# Fitting a minibinder to a halobacterial RiPP protein

How does a small protein grip a surface that is comfortable in water? This site, on a CGCGG family rSAM-modified RiPP protein from Halobacteria, consists of strands and loops in which small nonpolar side chains lie among polar and charged ones. Covering a polar group displaces water, and a binder has to repay that cost.

The target sequence is: MASHSHDHGDDHAHGETEPVTDRNHDNSWSANLEKPQYEDDLSLLKRHGIEAVEHTTSGHHVNLVTHKAHGHPEGFLYDALDERFGDEGVEWEYIEQCGCGGHVVRVHVN

The starting minibinder, 69 residues long, is: QEFTRESALRFLDEIERTAPDSYEAYRALVRVFGGSARLFLRAVFDDEGNFNVDLDEYVAKVKAALAAQ

A model of the two together, with the target as the first chain:
């Protein structure tokens, strides 16, 4: 469901911002949740993190590289993942804070 | 630590064989070469701004950048 419209003439019905990805990933990949748009918008960061997992093919993983402005993802991301996916065969692990400053959470889609 | 074109090319061949994706390859380059690897930061971003350039494409772009120096 679209939450907002922009003045720009884009015909996408995905809310006020572009989605984190327009394609289903049949390889393991990494989603960039460090973009400036996430610095002041934790809700968007969490929504796009969930979208990235939803677009990851079973048998692969996605690294969610979260914006450092929100601190360690254990404080916001794990609950969001658990709420959306529960026992649906999604497991995650914290990897590290990378040299770029972002925190890396690897989400495995089983 | 000792950065030469030859050592960087050998390291890239190892990364291409061992890294699971371009993001891990990028992190490995930054770990070994530090500031010199910053030249390759933009090569890791795909057209959606994610770290999802194909590993072979990423390695080729880095190799091309090394050859241009």
């Amino acid at each position: 469901m679209a939450s907002h419209s922009h003045d720009h003439g884009d015909d996408h019905a995905h809310g006020e911002t572009e989605p984190v990805t327009d394609r289903n990933h049949d390889n393991s990949w990494s989603a960039n949740l460090e973009k400036p748009q996430y610095e002041d918008d934790l809700s968007l960061l969490k929504r796009h993190g969930i979208e990235a997992v939803e677009h990851t093919t079973s048998g692969h993983h996605v690294n969610l590289v979260t914006h450092k402005a929100h601190g360690h993802p254990e404080g916001f991301l794990y609950d969001a993942l658990d709420e959306r996916f529960g026992d649906e065969g999604v497991e995650w692990e914290y990897i590290e804070q990378c040299g770029c400053g972002g925190h890396v959470v690897r989400v495995h889609v089983n | 630590q000792e950065f030469t074109r030859e050592s960087a090319l050998r390291f890239l061949d190892e990364i291409e064989r061992t890294a699971p994706d371009s993001y891990e390859a990028y992190r490995a380059l930054v770990r070994v070469f530090g500031g010199s690897a910053r030249l390759f930061l933009r090569a890791v971003f795909d057209d959606e701004g994610n770290f999802n350039v194909d590993l072979d494409e990423y390695v080729a772009k880095v190799k091309a950048a090394l050859a241009a120096q």

Nothing here rests on binding measurements; every structure and outcome is predicted. Each variant makes changes to the current lead, the best binder so far.

## The binder's loop and second helix

Should the combination of E24D, R42D, G49N and D54S be avoided? No, it boosts predicted binding, and this variant becomes the current lead. In the binder's loop, Ser54 rests against target Asn27, whereas Asp54 had no lasting partner. On helix 2, Asp24 preserves the salt bridge to target Arg106. Position 49 gives up a backbone hydrogen bond to target Asn32, and position 42 stays out of contact.

The binder also shifts, bringing its Asp21 against target Ser28 while losing links to target Thr21 and Arg23. No single change can claim the gain.

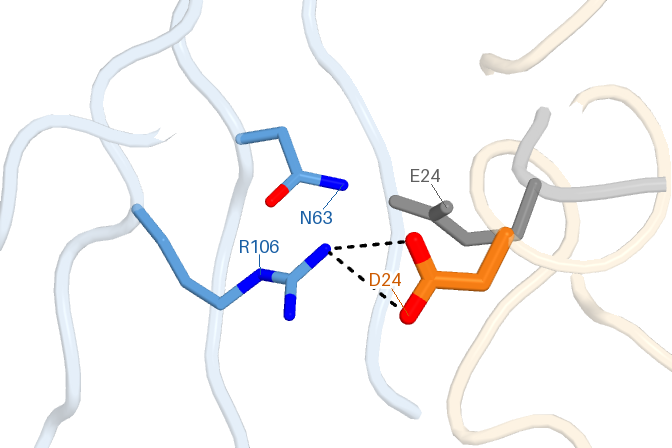
E24D is shown near target Asn63 and Arg106, with the old side chain gray, the new one orange and target residues blue. The close-ups each come from a single predicted structure, whose polar contacts are dashed; the text follows the consensus of the predictions, so the two can differ.

What happens to binding in the variant with E48R and N49Y? It likely goes up, and both changes carry forward. Binder Tyr49 lies against target Cys98, where asparagine made no stable contact, while Arg48 loses the glutamate's faint touch on target Asn32. Nearby, binder Phe51 gains packing against target Ala31 and Asn32 but loses a backbone hydrogen bond to Ser30. Better packing of the loop may outweigh that loss.

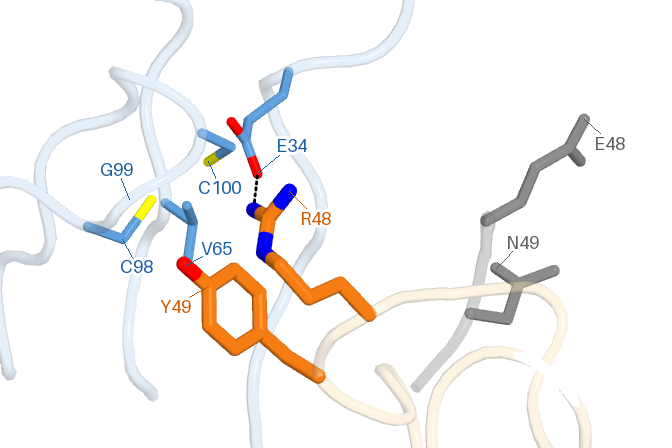
N49Y and E48R appear near target Glu34, Val65, Cys98 and Cys100, with the old binder overlaid on the new pose.

## Across the target's strands

Do Y23F and R48D do anything to binding at all? Yes, they are predicted to weaken it, so the current lead stays. Binder Phe23 packs against target Val65 and Val104 but lacks the hydroxyl with which tyrosine hydrogen-bonded to target Glu96. Binder Asp48 gains a hydrogen bond to target Asn32 and a salt bridge to Lys35. Elsewhere, the backbone bond to target Ser30 passes from binder Asn52 to Phe51, and binder Glu57 loses its salt bridge to target Arg23. New contacts apparently need not repay lost ones.

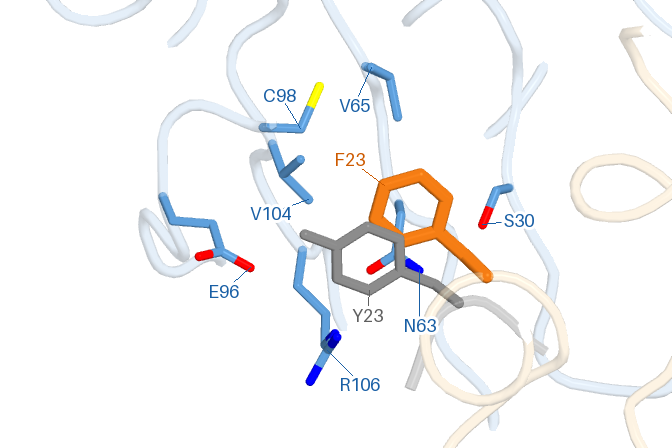
Y23F is shown among target Val65, Glu96, Val104 and their neighbours.

Can you tell me whether the variant with R48K and F51H binds more tightly or more loosely than the current lead? Far more loosely, by prediction, and it is set aside. Binder position 48 has no steady partner with either residue. Phe51 spans target Ser30, Ala31, Asn32 and Val65, whereas histidine keeps only Ser30 and Asn32. The smaller, more polar ring thus loses the nonpolar partners, a plausible cause, though binder Glu57 also parts from target Arg23.

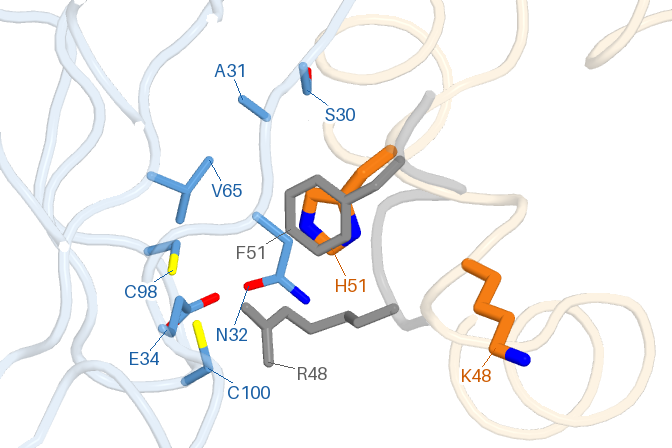
F51H and R48K are shown with target Ser30, Ala31, Asn32 and Val65.

Would you expect R27M and N50Y to destabilise the complex? No, it is likely stabilised, and this variant becomes the current lead. Binder Arg27 had packed against target Glu96 and formed a salt bridge with it; methionine merely grazes it. In the binder's loop, Tyr50 settles on target Ser30, where asparagine had no lasting contact. An exposed salt bridge can be worth little because water competes for both charges, so the trade for aromatic packing may be favorable.

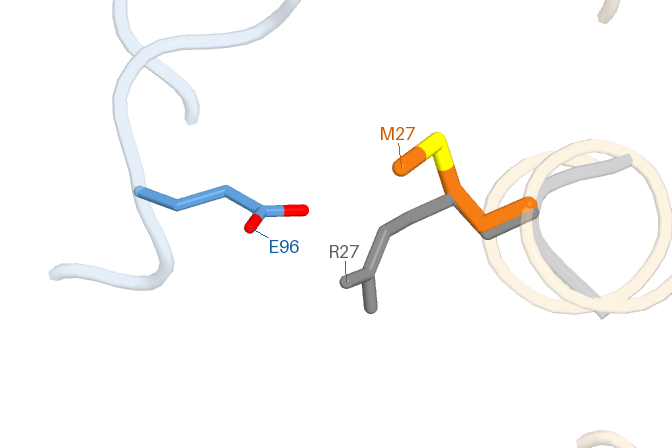
R27M is shown beside target Glu96.

Should Y23F together with N52G be avoided? Yes, predicted binding drops sharply, and neither is kept. In the current lead, Tyr23 hydrogen-bonds to target Glu96, and the backbone of Asn52 bonds to target Arg23 and Ser30. The variant cannot be placed reliably, so its contacts are unknown. Removing the hydroxyl while making the loop more flexible may loosen separate parts of the interface at once.

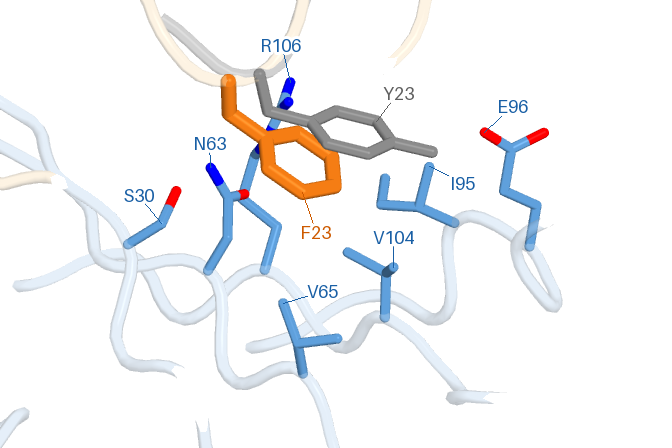
Y23F is shown with target Val65, Ile95, Glu96 and Val104.

What happens to binding with Y23N and F51H? It likely falls a long way, leaving the current lead in place. Binder Tyr23 had covered target Glu96 and Val104, and Phe51 the patch around target Ala31 and Val65. No trustworthy arrangement emerges for this variant, but both replacements are smaller and more polar, and presumably cover those strands poorly.

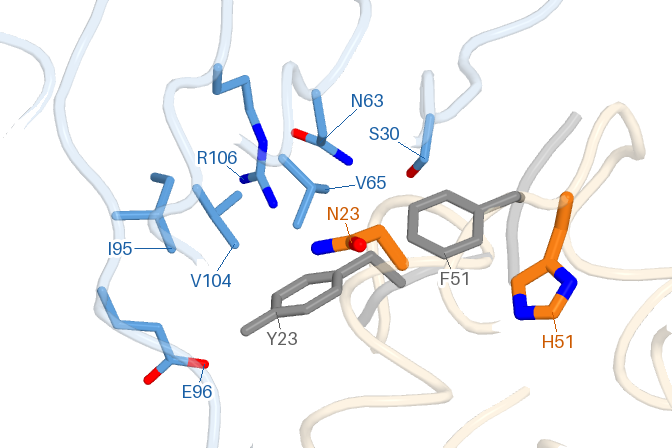
The variant with Y23N and F51H is shown around target Ser30, Val65, Glu96 and Val104.

## Around the target's arginines

Do D21S and E57L affect binding at all? Yes, they weaken it greatly in the prediction, and both are discarded. Binder Asp21 packs against target Ser28 and His61, hydrogen-bonds to His61 and Asn63, and pairs with Arg106. Serine retains only the bond to Asn63. On binder helix 4, Leu57 cannot replace the glutamate's salt bridge to target Arg23, and binder Tyr23 also loses its packing on target Glu96. Depriving both arginines of an acidic partner is probably costly.

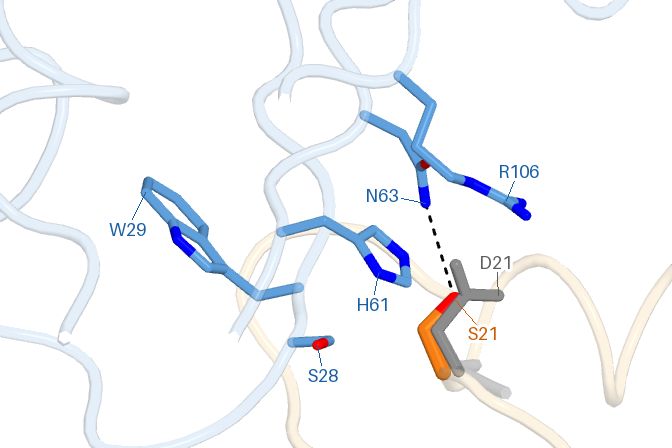
D21S is shown with target Ser28, His61, Asn63 and Arg106.

Would you say that F51V with N52H binds more tightly or more loosely than the current lead? Much more loosely, unfortunately, according to the prediction, so it goes no further. Binder Val51 only brushes target Ser30 and Asn32, apparently too short to fill the phenylalanine's place. His52 keeps the backbone bonds and adds packing on target Trp29, yet the binder shifts and its Glu57 loses target Arg23. Every replacement of Phe51 so far accompanies a large predicted loss, though always alongside another change.

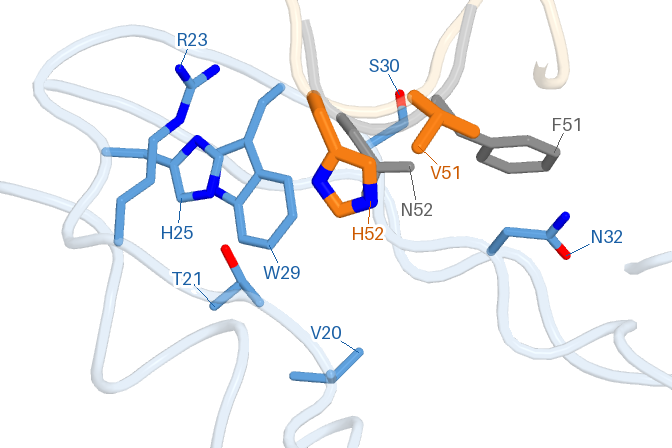
N52H and F51V are shown near target Arg23, Trp29, Ser30 and Asn32.

Would you expect P20L, D24S, M27H and Y49K to destabilise the complex? No, its stability likely stays about the same, and the current lead is retained. Binder Leu20, like proline, only skims target Ser28, His61 and Arg106. Positions 27 and 49 lose faint contacts with target Glu96 and Cys100, respectively, and binder Tyr23 loses packing on Glu96. Ser24 even gives up the salt bridge to target Arg106, which may be affordable because binder Asp21 still pairs with that arginine.

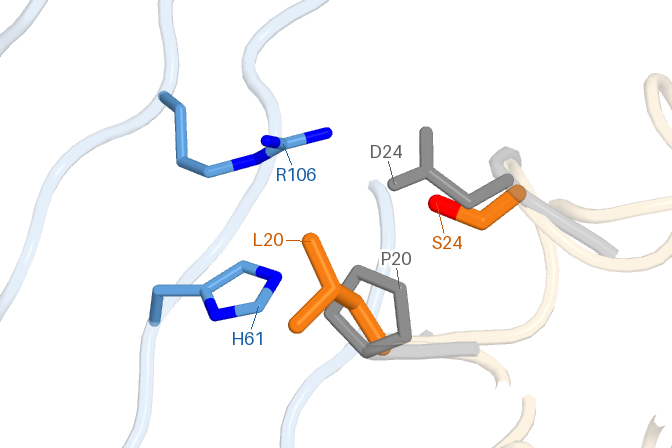
P20L and D24S are shown beside target His61 and Arg106.

Should the pairing of N52Y and E57Q be avoided? Yes, modelled binding drops steeply, and the pair is not kept. Binder Tyr52 abandons the backbone bonds to target Arg23 and Ser30. It moves onto target Ser30, Ala31, Asn32 and Val65 and hydrogen-bonds to Glu34, while neutral Gln57 loses the salt bridge to target Arg23. In the shifted binder, Pro20 gains packing on target His61, but Asp21, Tyr23 and Tyr50 each lose some of theirs. The ring's new contacts seem to come at the expense of the wider fit.

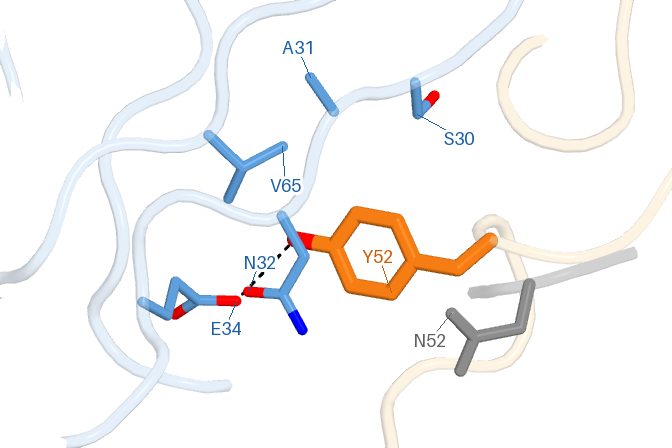
N52Y appears with target Ser30, Ala31, Asn32, Glu34 and Val65, with the old binder overlaid on the new pose.

## The binder's loops and their flanking helices

What happens to binding with S54D and K63R? It likely goes down a great deal, so the current lead stands. Binder position 54 rests on target Asn27 with either residue, and position 63 has no steady contact before or after. The only contact lost is the packing of binder Tyr23 on target Glu96, which also vanished in the neutral variant. The contacts do not explain this result.

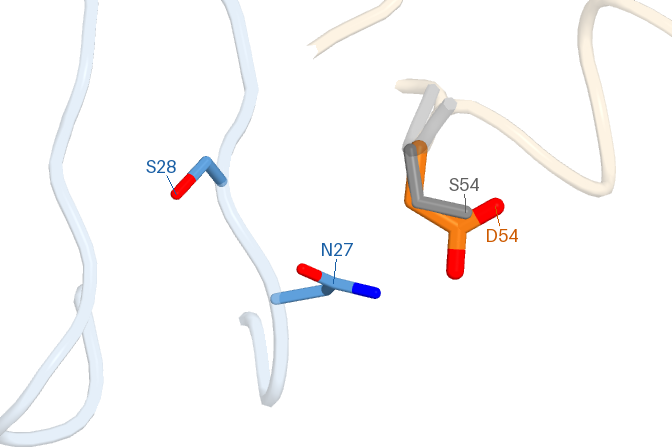
S54D is shown next to target Asn27 and Ser28.

Do D21S, Y49Q, Y50F and N52R do anything to binding? Yes, they are expected to weaken it severely, and none carries forward. Binder Ser21 again keeps only the bond to target Asn63. Gln49 loses a light touch on target Cys100, while Phe50 still lies on target Ser30.

Binder Arg52 holds its backbone bonds and reaches the backbone of target Pro19 and Val20, and binder Asp47 gains a hydrogen bond to target Asn32. However, Arg52 also brings positive charge close to target Lys35. That repulsion and the loss of the Asp21 network are both plausible causes.

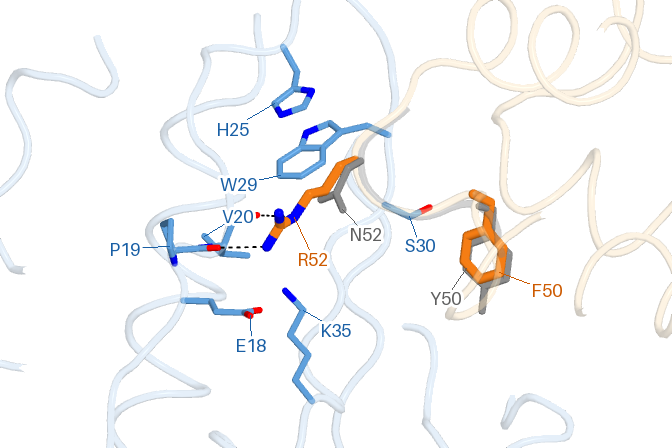
N52R and Y50F are shown with target Pro19, Val20, Ser30 and Lys35.

Can you tell me whether M27R, L39D, Y50N and L55A make binding tighter or looser? Far looser, as computed, with no dependable placement on the target, and the variant is dropped. The changes at 27 and 50 restore an earlier lead's residues, removing the ring that lay on target Ser30. That lead had a defined interface, which casts suspicion on the leucine changes. Binder Leu39 has no steady target contact and Leu55 only grazes target Ser28, so they may instead support the binder's own fold.

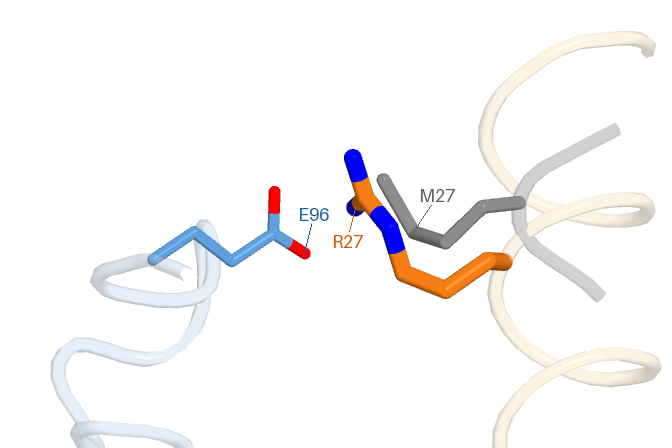
M27R is shown beside target Glu96.

Would you expect D21Y and N52Y to destabilise the complex? Yes, it is likely much less stable, and the current lead remains. Tyrosine cannot supply the charge that binder Asp21 offers target Arg106, and Tyr52 has already accompanied a loss of backbone bonds to target Arg23 and Ser30. Both may contribute, but the modelled complex is too uncertain to show how.

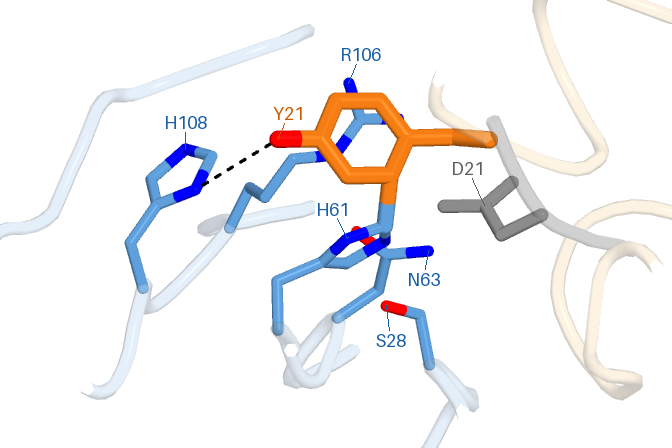
D21Y is shown among target Ser28, His61, Asn63, Arg106 and His108.

Should Y50N with N52G be avoided? Yes, predicted binding drops, and neither change is adopted. Binder Asn50 loses the tyrosine's packing on target Ser30. Gly52 keeps the bonds to target Arg23 and Ser30, since these need only its backbone. The missing ring is the visible loss, though glycine may also make the loop costlier to hold in place.

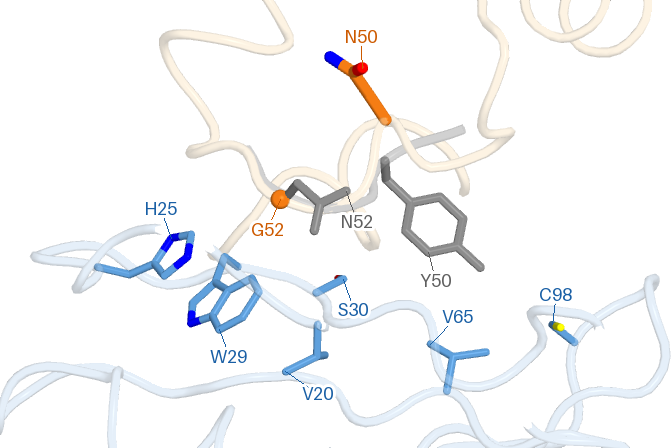
N52G and Y50N are shown near target Val20, His25, Trp29 and Ser30.

## The whole interface

The best design is the variant that introduced R27M and N50Y, and it is predicted to bind far better than the start. It carries E24D, R27M, R42D, E48R, G49Y (by way of asparagine), N50Y and D54S, and its interface is modelled with confidence.

Its sequence is: QEFTRESALRFLDEIERTAPDSYDAYMALVRVFGGSARLFLDAVFDDRYYFNVSLDEYVAKVKAALAAQ

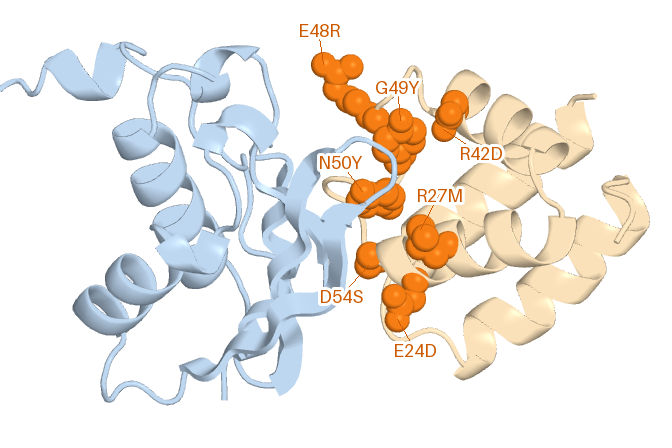
The final complex shows the target in pale blue and the binder in pale orange, with side chains that differ from the start as orange spheres.

What, then, does this target want? Since changes always come in groups, each assignment is an inference. The predictions favor aromatic binder residues over the target's strands: Phe51 across Ala31 and Val65, a ring at 50 against Ser30, and Tyr23 on Val104 with its hydroxyl bonded to Glu96. They favor acidic binder residues at 21 and 57, facing target Arg106 and Arg23. In the binder's loop, they favor Asn52, whose backbone bonds to target Arg23 and Ser30, and a small neutral serine at 54.

Binder positions 20, 24, 27 and 49 appear more forgiving. The predictions argue against shrinking the rings at 23 and 51, removing the charges at 21 and 57, placing glycine or bulky residues at 52, and replacing Leu39 and Leu55 together with charged or small residues.